Student: The target is the HicB-like antitoxin of toxin-antitoxin system domain-containing protein: MNAIYKLPLILEPQPEGGYTITCPLLPNLITEADTLEEVIPNVSDALQALIEAYQDLNQPLPAVLMPI

The starting nanobody, with both chains numbered sequentially: QVQLVESGGGSVQAGGSLRLSCAASGNFSSLTAVGWFRQGPGKEREGVASIFRLTGSEYYTDSVKGRFTISQDNAKNTIYLQMNSLKPEDTAMYFCAGLVLYVGRTYRAYPKMYWGRGTQVTVSS

A model of the two together, with the target as the first chain:
């Protein structure tokens, strides 16, 4: 069964073009995108890497990422 | 690439305190998170405490909450673990760890861990 997450994203325009992307519910999720079309793929990719980082640090996932 | 060197280990009686230090060199600014792990006799290595450097988010395993404190001094590129109210079950080799989280606009993100050589902590009853 797939888990579905609803994550609010904050996009801040960069002076050089593109966006800095953060998530209030996941303060450690920080990434970037060149275009709006790249926001979702880049966030998904960074989220997967962050999940792996929590596992590598031997700490539990934040509650917002726990299934059910 | 980051190099990590622990110090401050030693022997102490139960109830005592020790402060571990981890000197980081190389590409220190690339570390996204730092932490301490330990491995006791006949046990698997376990995470003890960690901090995400940008946000300041801290984590402690349940057995050390209220007794251990992780901190950092960015001017000295050093990470600390203050260990108070030590118990015999805290006896272990303690390792400093650093995590770089590679995120980019056009490449796949991934984490990478760097490890120190460890420093021994022995708590006698």

Tutor: All structures and binding outcomes here are computed, with no experiment behind them.

Student: Does changing the binder's arginine 53 to lysine and valine 103 to glutamine make binding tighter or looser?

Tutor: Neither; predicted affinity is about the same, so the starting design remains the parent sequence. Before and after, position 53 has no lasting contact and 103 only grazes target Ile30, Thr31 and Ala46.

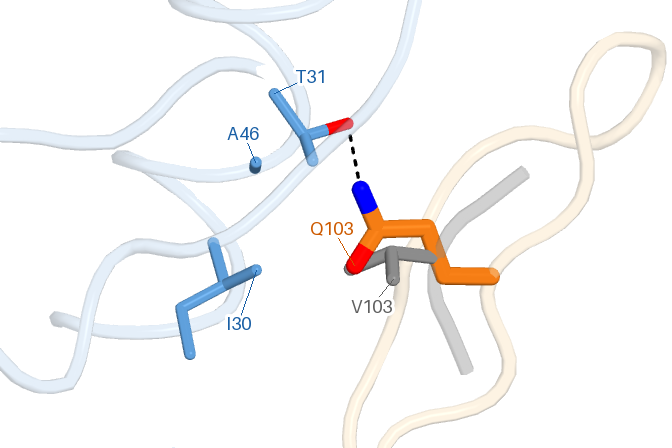
Valine 103 to glutamine, old side chain gray and new orange, near target Ile30, Thr31 and Ala46 in blue. Here and below, any dashes link polar atoms that lie close in one sampled model; the text follows the consensus of the predictions, so the two can differ.

Student: Is tyrosine 59 to threonine expected to enhance or reduce affinity?

Tutor: It is expected to reduce it greatly. Binder Tyr59 rests against target Gln59 and Pro60, whereas the variant cannot be placed reliably. Threonine is probably too small to replace the ring.

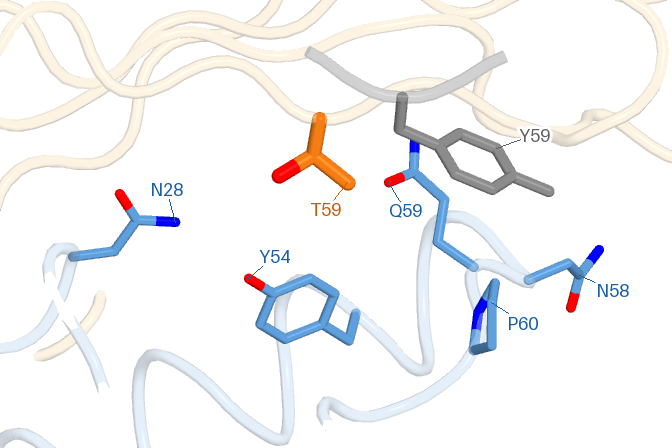
Tyrosine 59 to threonine, near target Asn58, Gln59 and Pro60.

Student: Is arginine 105 to tyrosine, with tyrosine 107 to phenylalanine, bad news for binding?

Tutor: Yes, predicted binding weakens. Arg105 forms salt bridges with target Glu32 and Asp34 and hydrogen bonds with target Gln14 and Asn42; tyrosine keeps none. Either ring at 107 only brushes target Asp45, so the lost charge is the likelier cause.

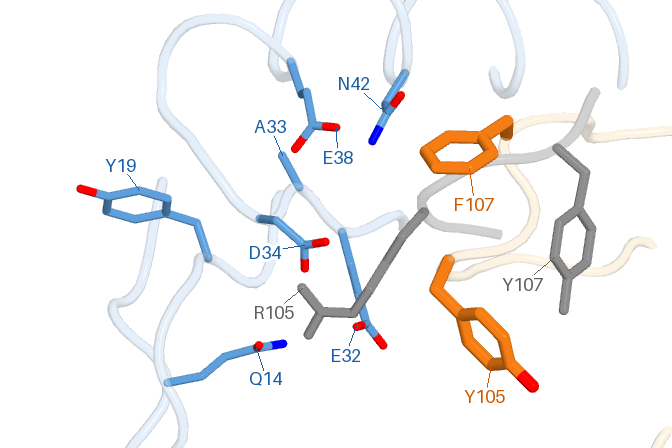
Arginine 105 to tyrosine and tyrosine 107 to phenylalanine, with target Gln14, Glu32, Asp34 and Asn42.

Student: Which binds more tightly, the glycine 104 to asparagine variant or the parent sequence?

Tutor: Neither; they are modelled as equivalent, and glycine stays. It hardly reaches target Asn42, and asparagine finds no stable partner.

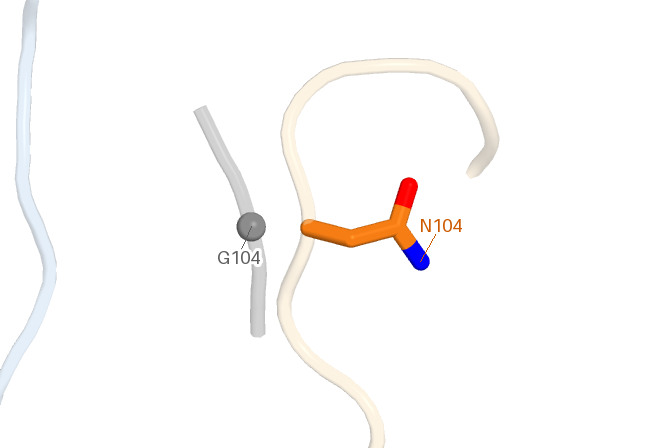
Glycine 104 to asparagine, with no target residue close enough to show.

Student: Do phenylalanine 52 to threonine and threonine 106 to arginine give a tighter or looser binder?

Tutor: Looser, in the prediction. Phe52 lies against target Asn28, Leu50, Tyr54 and Leu57; threonine meets only target Gln59, and the binder shifts. Arg106 gains a salt bridge to target Asp34, apparently too little to offset the lost hydrophobic packing.

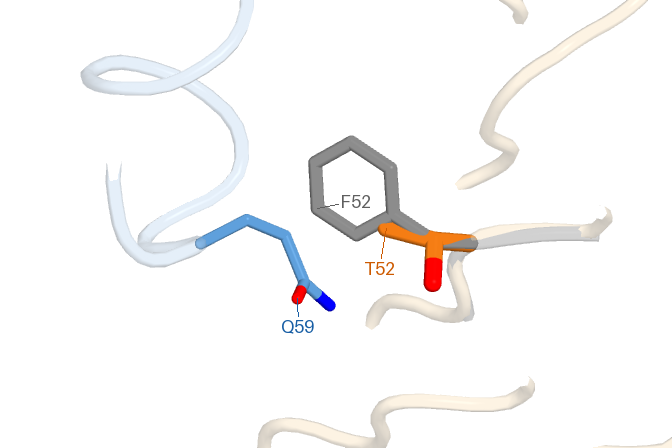
Phenylalanine 52 to threonine near target Gln59, with the old binder overlaid on the new pose.

Student: Should glycine 104 to isoleucine with arginine 105 to alanine raise or lower affinity?

Tutor: It is expected to lower it. Neither new residue holds on to the target, and the salt bridges to its Glu32 and Asp34 vanish, again suggesting that this acidic patch needs a positive partner.

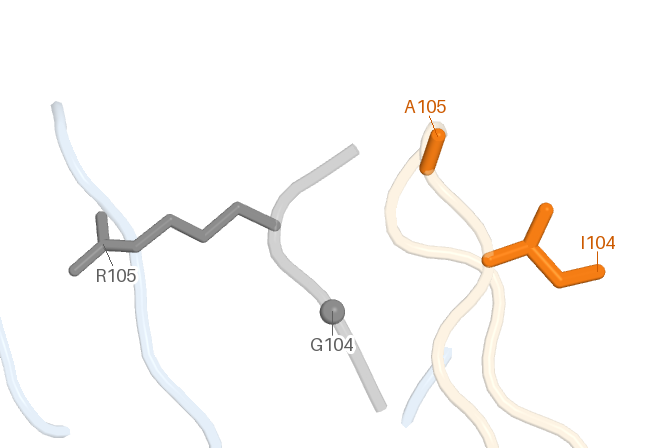
Arginine 105 to alanine and glycine 104 to isoleucine, with the old binder overlaid on the new pose.

Student: Does proline 111 to tyrosine hurt binding?

Tutor: Yes, modelled binding is weaker. Pro111 sits against the target helix at Ala49, Glu52 and Ala53. Tyrosine gives up Ala49 and hydrogen-bonds to target Asp56, which loses its contact with binder Met113. The compact ring may simply fit better.

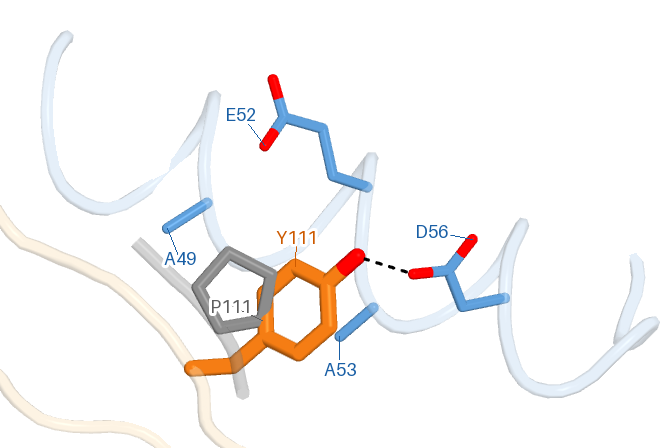
Proline 111 to tyrosine, near target Ala49, Glu52, Ala53 and Asp56.

Student: Between alanine 109 to serine and the parent sequence, which binds more tightly?

Tutor: The variant is predicted to, and it becomes the parent sequence. Serine keeps alanine's packing and backbone hydrogen bond with target Asp45 and adds a side-chain hydrogen bond. Pairing a hydroxyl with that carboxylate plausibly explains the gain.

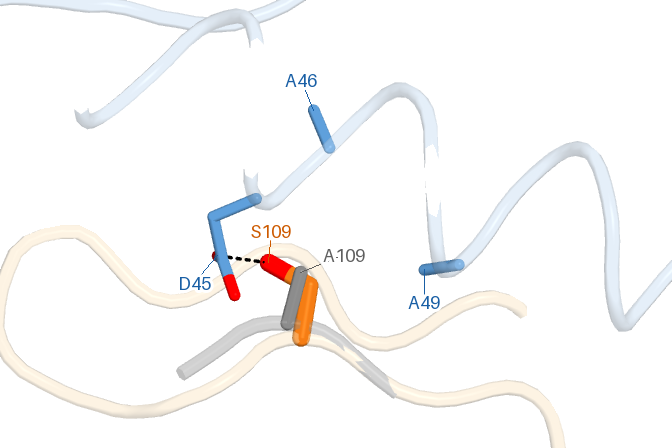
Alanine 109 to serine, near target Asp45, Ala46 and Ala49.

Student: The next round combines phenylalanine 52 to tryptophan, tyrosine 59 to histidine, glycine 104 to phenylalanine and arginine 105 to glycine. Tighter or looser?

Tutor: Far looser, as computed. Trp52 adds contacts with target Leu50 and Gln59, but His59 lets go of target Pro60, Phe104 finds no partner, and Gly105 forfeits both salt bridges. The blame cannot be assigned to one change.

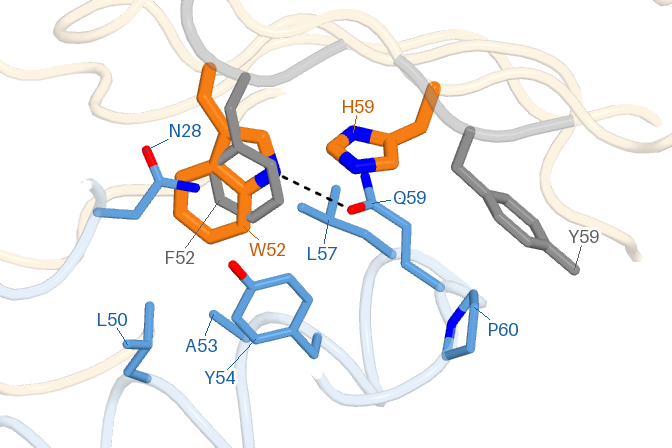
Phenylalanine 52 to tryptophan and tyrosine 59 to histidine, with target Leu50, Tyr54, Gln59 and Pro60.

Student: Is threonine 32 to asparagine with phenylalanine 52 to tryptophan expected to enhance or reduce affinity?

Tutor: To enhance it, and both changes carry forward. Trp52 retains target Asn28, Tyr54 and Leu57, also reaches Leu50 and Ala53, and hydrogen-bonds to target Gln59. Binder position 32 has no lasting contact either way, so the larger ring with its NH donor probably supplies the benefit.

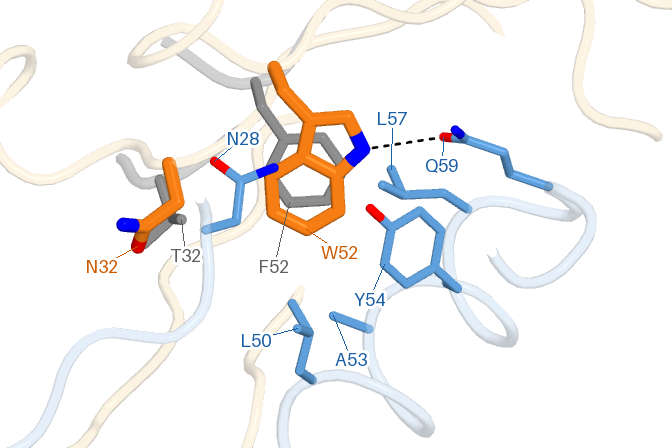
Phenylalanine 52 to tryptophan and threonine 32 to asparagine, with target Leu50, Ala53, Tyr54 and Gln59.

Student: Are tryptophan 52 to asparagine and leucine 54 to threonine bad news?

Tutor: Yes, predicted binding falls sharply. Asn52 abandons the hydrophobic patch and touches only target Gln59, Thr54 loses leucine's faint contacts, and the binder shifts. As with threonine earlier, a small polar residue at 52 seems unable to cover the patch.

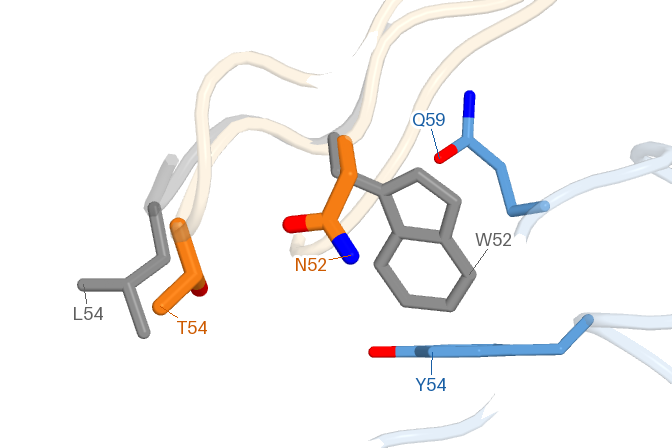
Tryptophan 52 to asparagine and leucine 54 to threonine near target Tyr54 and Gln59, with the old binder overlaid on the new pose.

Student: Take threonine 55 to aspartate, tyrosine 107 to valine, arginine 108 to proline and serine 109 to glycine. Does this variant or the parent sequence bind more tightly?

Tutor: The parent sequence, by prediction. Position 55 still touches target Pro27, but 107 through 109 disengage, losing Arg108's salt bridge to target Glu52 and Ser109's hydrogen bonds to target Asp45. Proline and glycine may also reshape the loop.

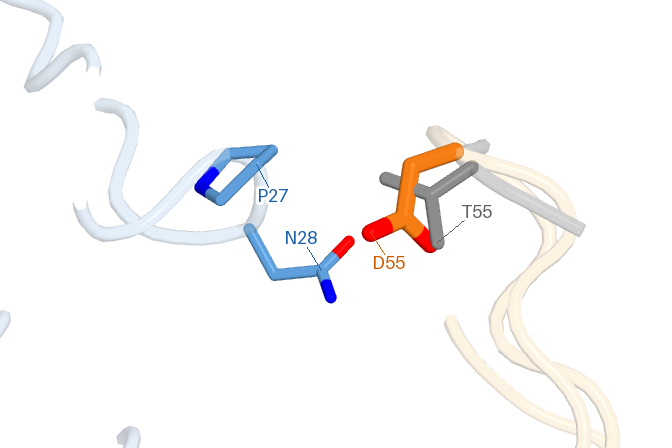
Threonine 55 to aspartate, near target Pro27 and Asn28.

Student: Is binding tighter or looser with valine 103 to serine, glycine 104 to serine, arginine 105 to lysine and threonine 106 to tyrosine?

Tutor: It is predicted to be tighter, and all four join the parent sequence. Arg105 by now bridges only to target Glu32, whereas Lys105 pairs with Asp34 too and bonds through its backbone to target Asn42. Tyr106, unlike threonine, leans on and hydrogen-bonds to target Asp34. The serines make only glancing contact, so fuller engagement of the acidic patch is the likely reason.

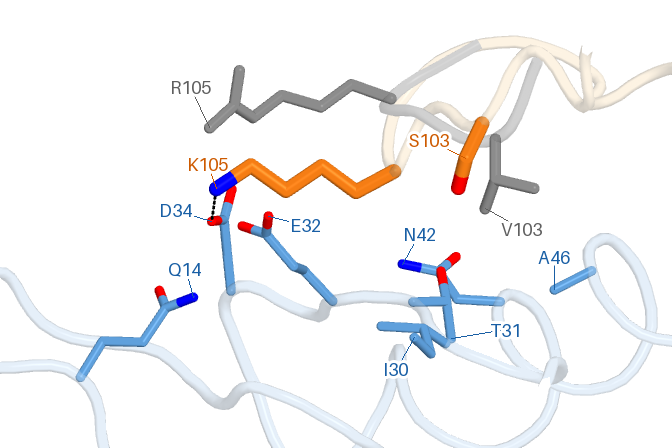
Arginine 105 to lysine and valine 103 to serine, with target Thr31, Glu32, Asp34 and Asn42.

Student: Should arginine 53 to histidine with leucine 101 to isoleucine enhance or reduce affinity?

Tutor: It is expected to do neither, so the parent sequence stands. Binder position 53 stays unengaged, while Ile101 keeps target Leu50 and Ala53 but loses Ala49.

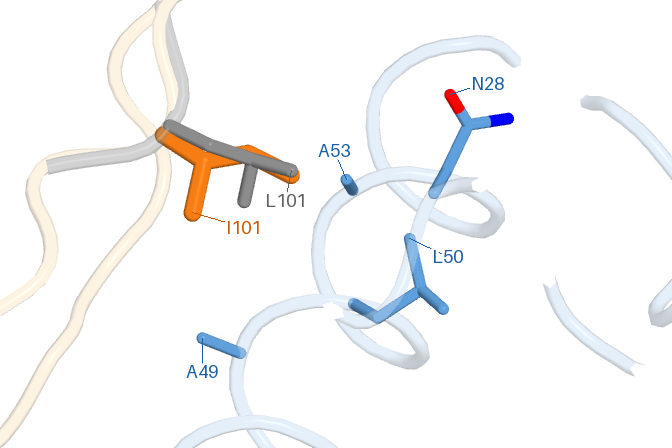
Leucine 101 to isoleucine, near target Ala49, Leu50 and Ala53.

Student: Is leucine 101 to isoleucine alone bad news?

Tutor: No, predicted binding hardly moves, and leucine stays. Here isoleucine loses target Ala49 and Leu50, keeping only Ala53. The contacts do not explain why that costs so little.

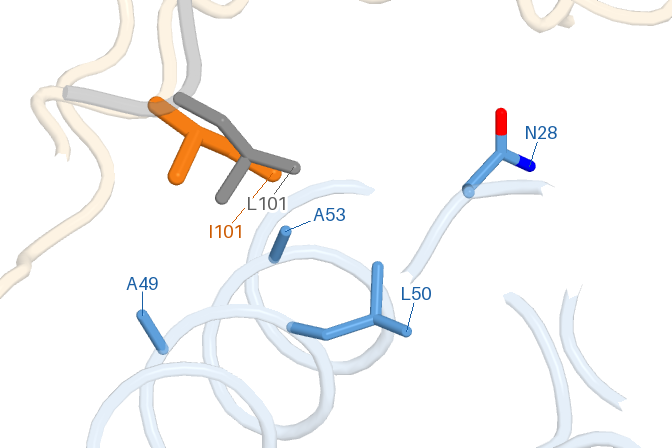
Leucine 101 to isoleucine, with target Asn28, Ala49, Leu50 and Ala53.

Student: Which binds more tightly, the parent sequence or leucine 54 to proline with lysine 112 to tyrosine?

Tutor: The parent sequence, as modelled. Leu54 skims target Pro27, Asn28 and Ile30, proline skims only Asn28, and neither residue at 112 engages. These contacts explain little, though proline might strain the loop carrying Trp52.

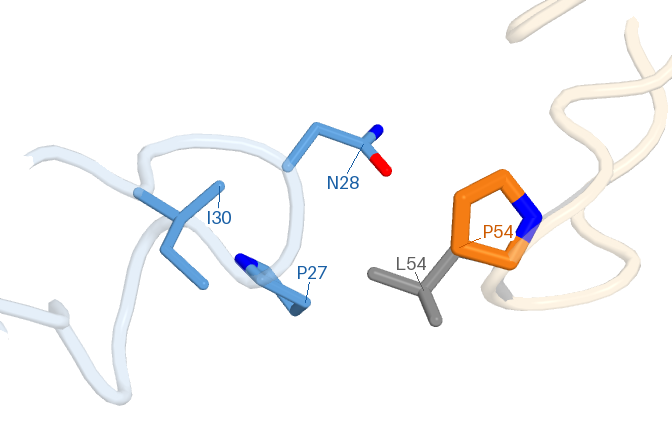
Leucine 54 to proline, near target Pro27, Asn28 and Ile30.

Student: Do alanine 33 to arginine, serine 50 to threonine, tyrosine 110 to valine and proline 111 to arginine tighten or loosen binding?

Tutor: They loosen predicted binding drastically. In the parent sequence, Ser50 hydrogen-bonds to target Gln59, while Ala33, Tyr110 and Pro111 lie near the target helix. The arginines might crowd that surface, but no trustworthy complex emerges to show it.

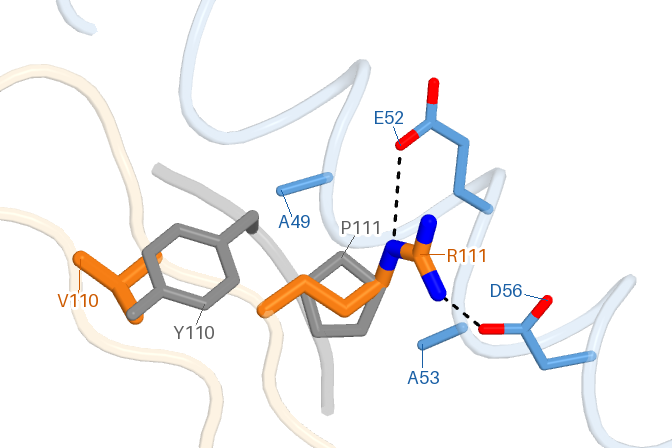
Proline 111 to arginine and tyrosine 110 to valine, with target Ala49, Glu52, Ala53 and Asp56.

Student: Which design is best overall?

Tutor: The one carrying Asn32, Trp52, Ser103, Ser104, Lys105, Tyr106 and Ser109. Its interface is confidently modelled, and it is predicted to bind far better than the start: QVQLVESGGGSVQAGGSLRLSCAASGNFSSLNAVGWFRQGPGKEREGVASIWRLTGSEYYTDSVKGRFTISQDNAKNTIYLQMNSLKPEDTAMYFCAGLVLYSSKYYRSYPKMYWGRGTQVTVSS

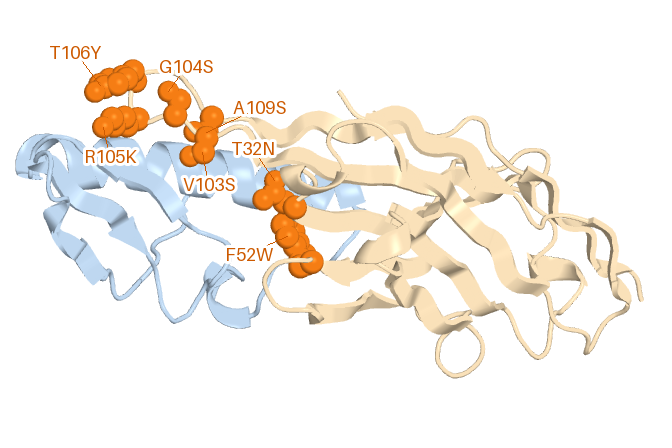
The final complex, target pale blue and binder pale orange, with changed side chains as orange spheres.

Student: What does this target want from a binder?

Tutor: The predictions favor a large aromatic at binder position 52, apparently best as tryptophan, against target Leu50, Ala53, Tyr54 and Leu57. Binder Phe37, Leu99, Met113, a compact Pro111 and leucine or isoleucine at 101 cover the same helix, while binder Tyr59 covers target Gln59 and Pro60.

For the target's acidic residues, they favor a positive side chain at binder 105 facing Glu32 and Asp34, probably helped by Tyr106, and serine at 109 facing Asp45.

They disfavor threonine at binder 59 and tyrosine at 111. Judging from rounds with combined changes, they also disfavor small polar residues at 52, an uncharged 105, and new prolines in the binding loops.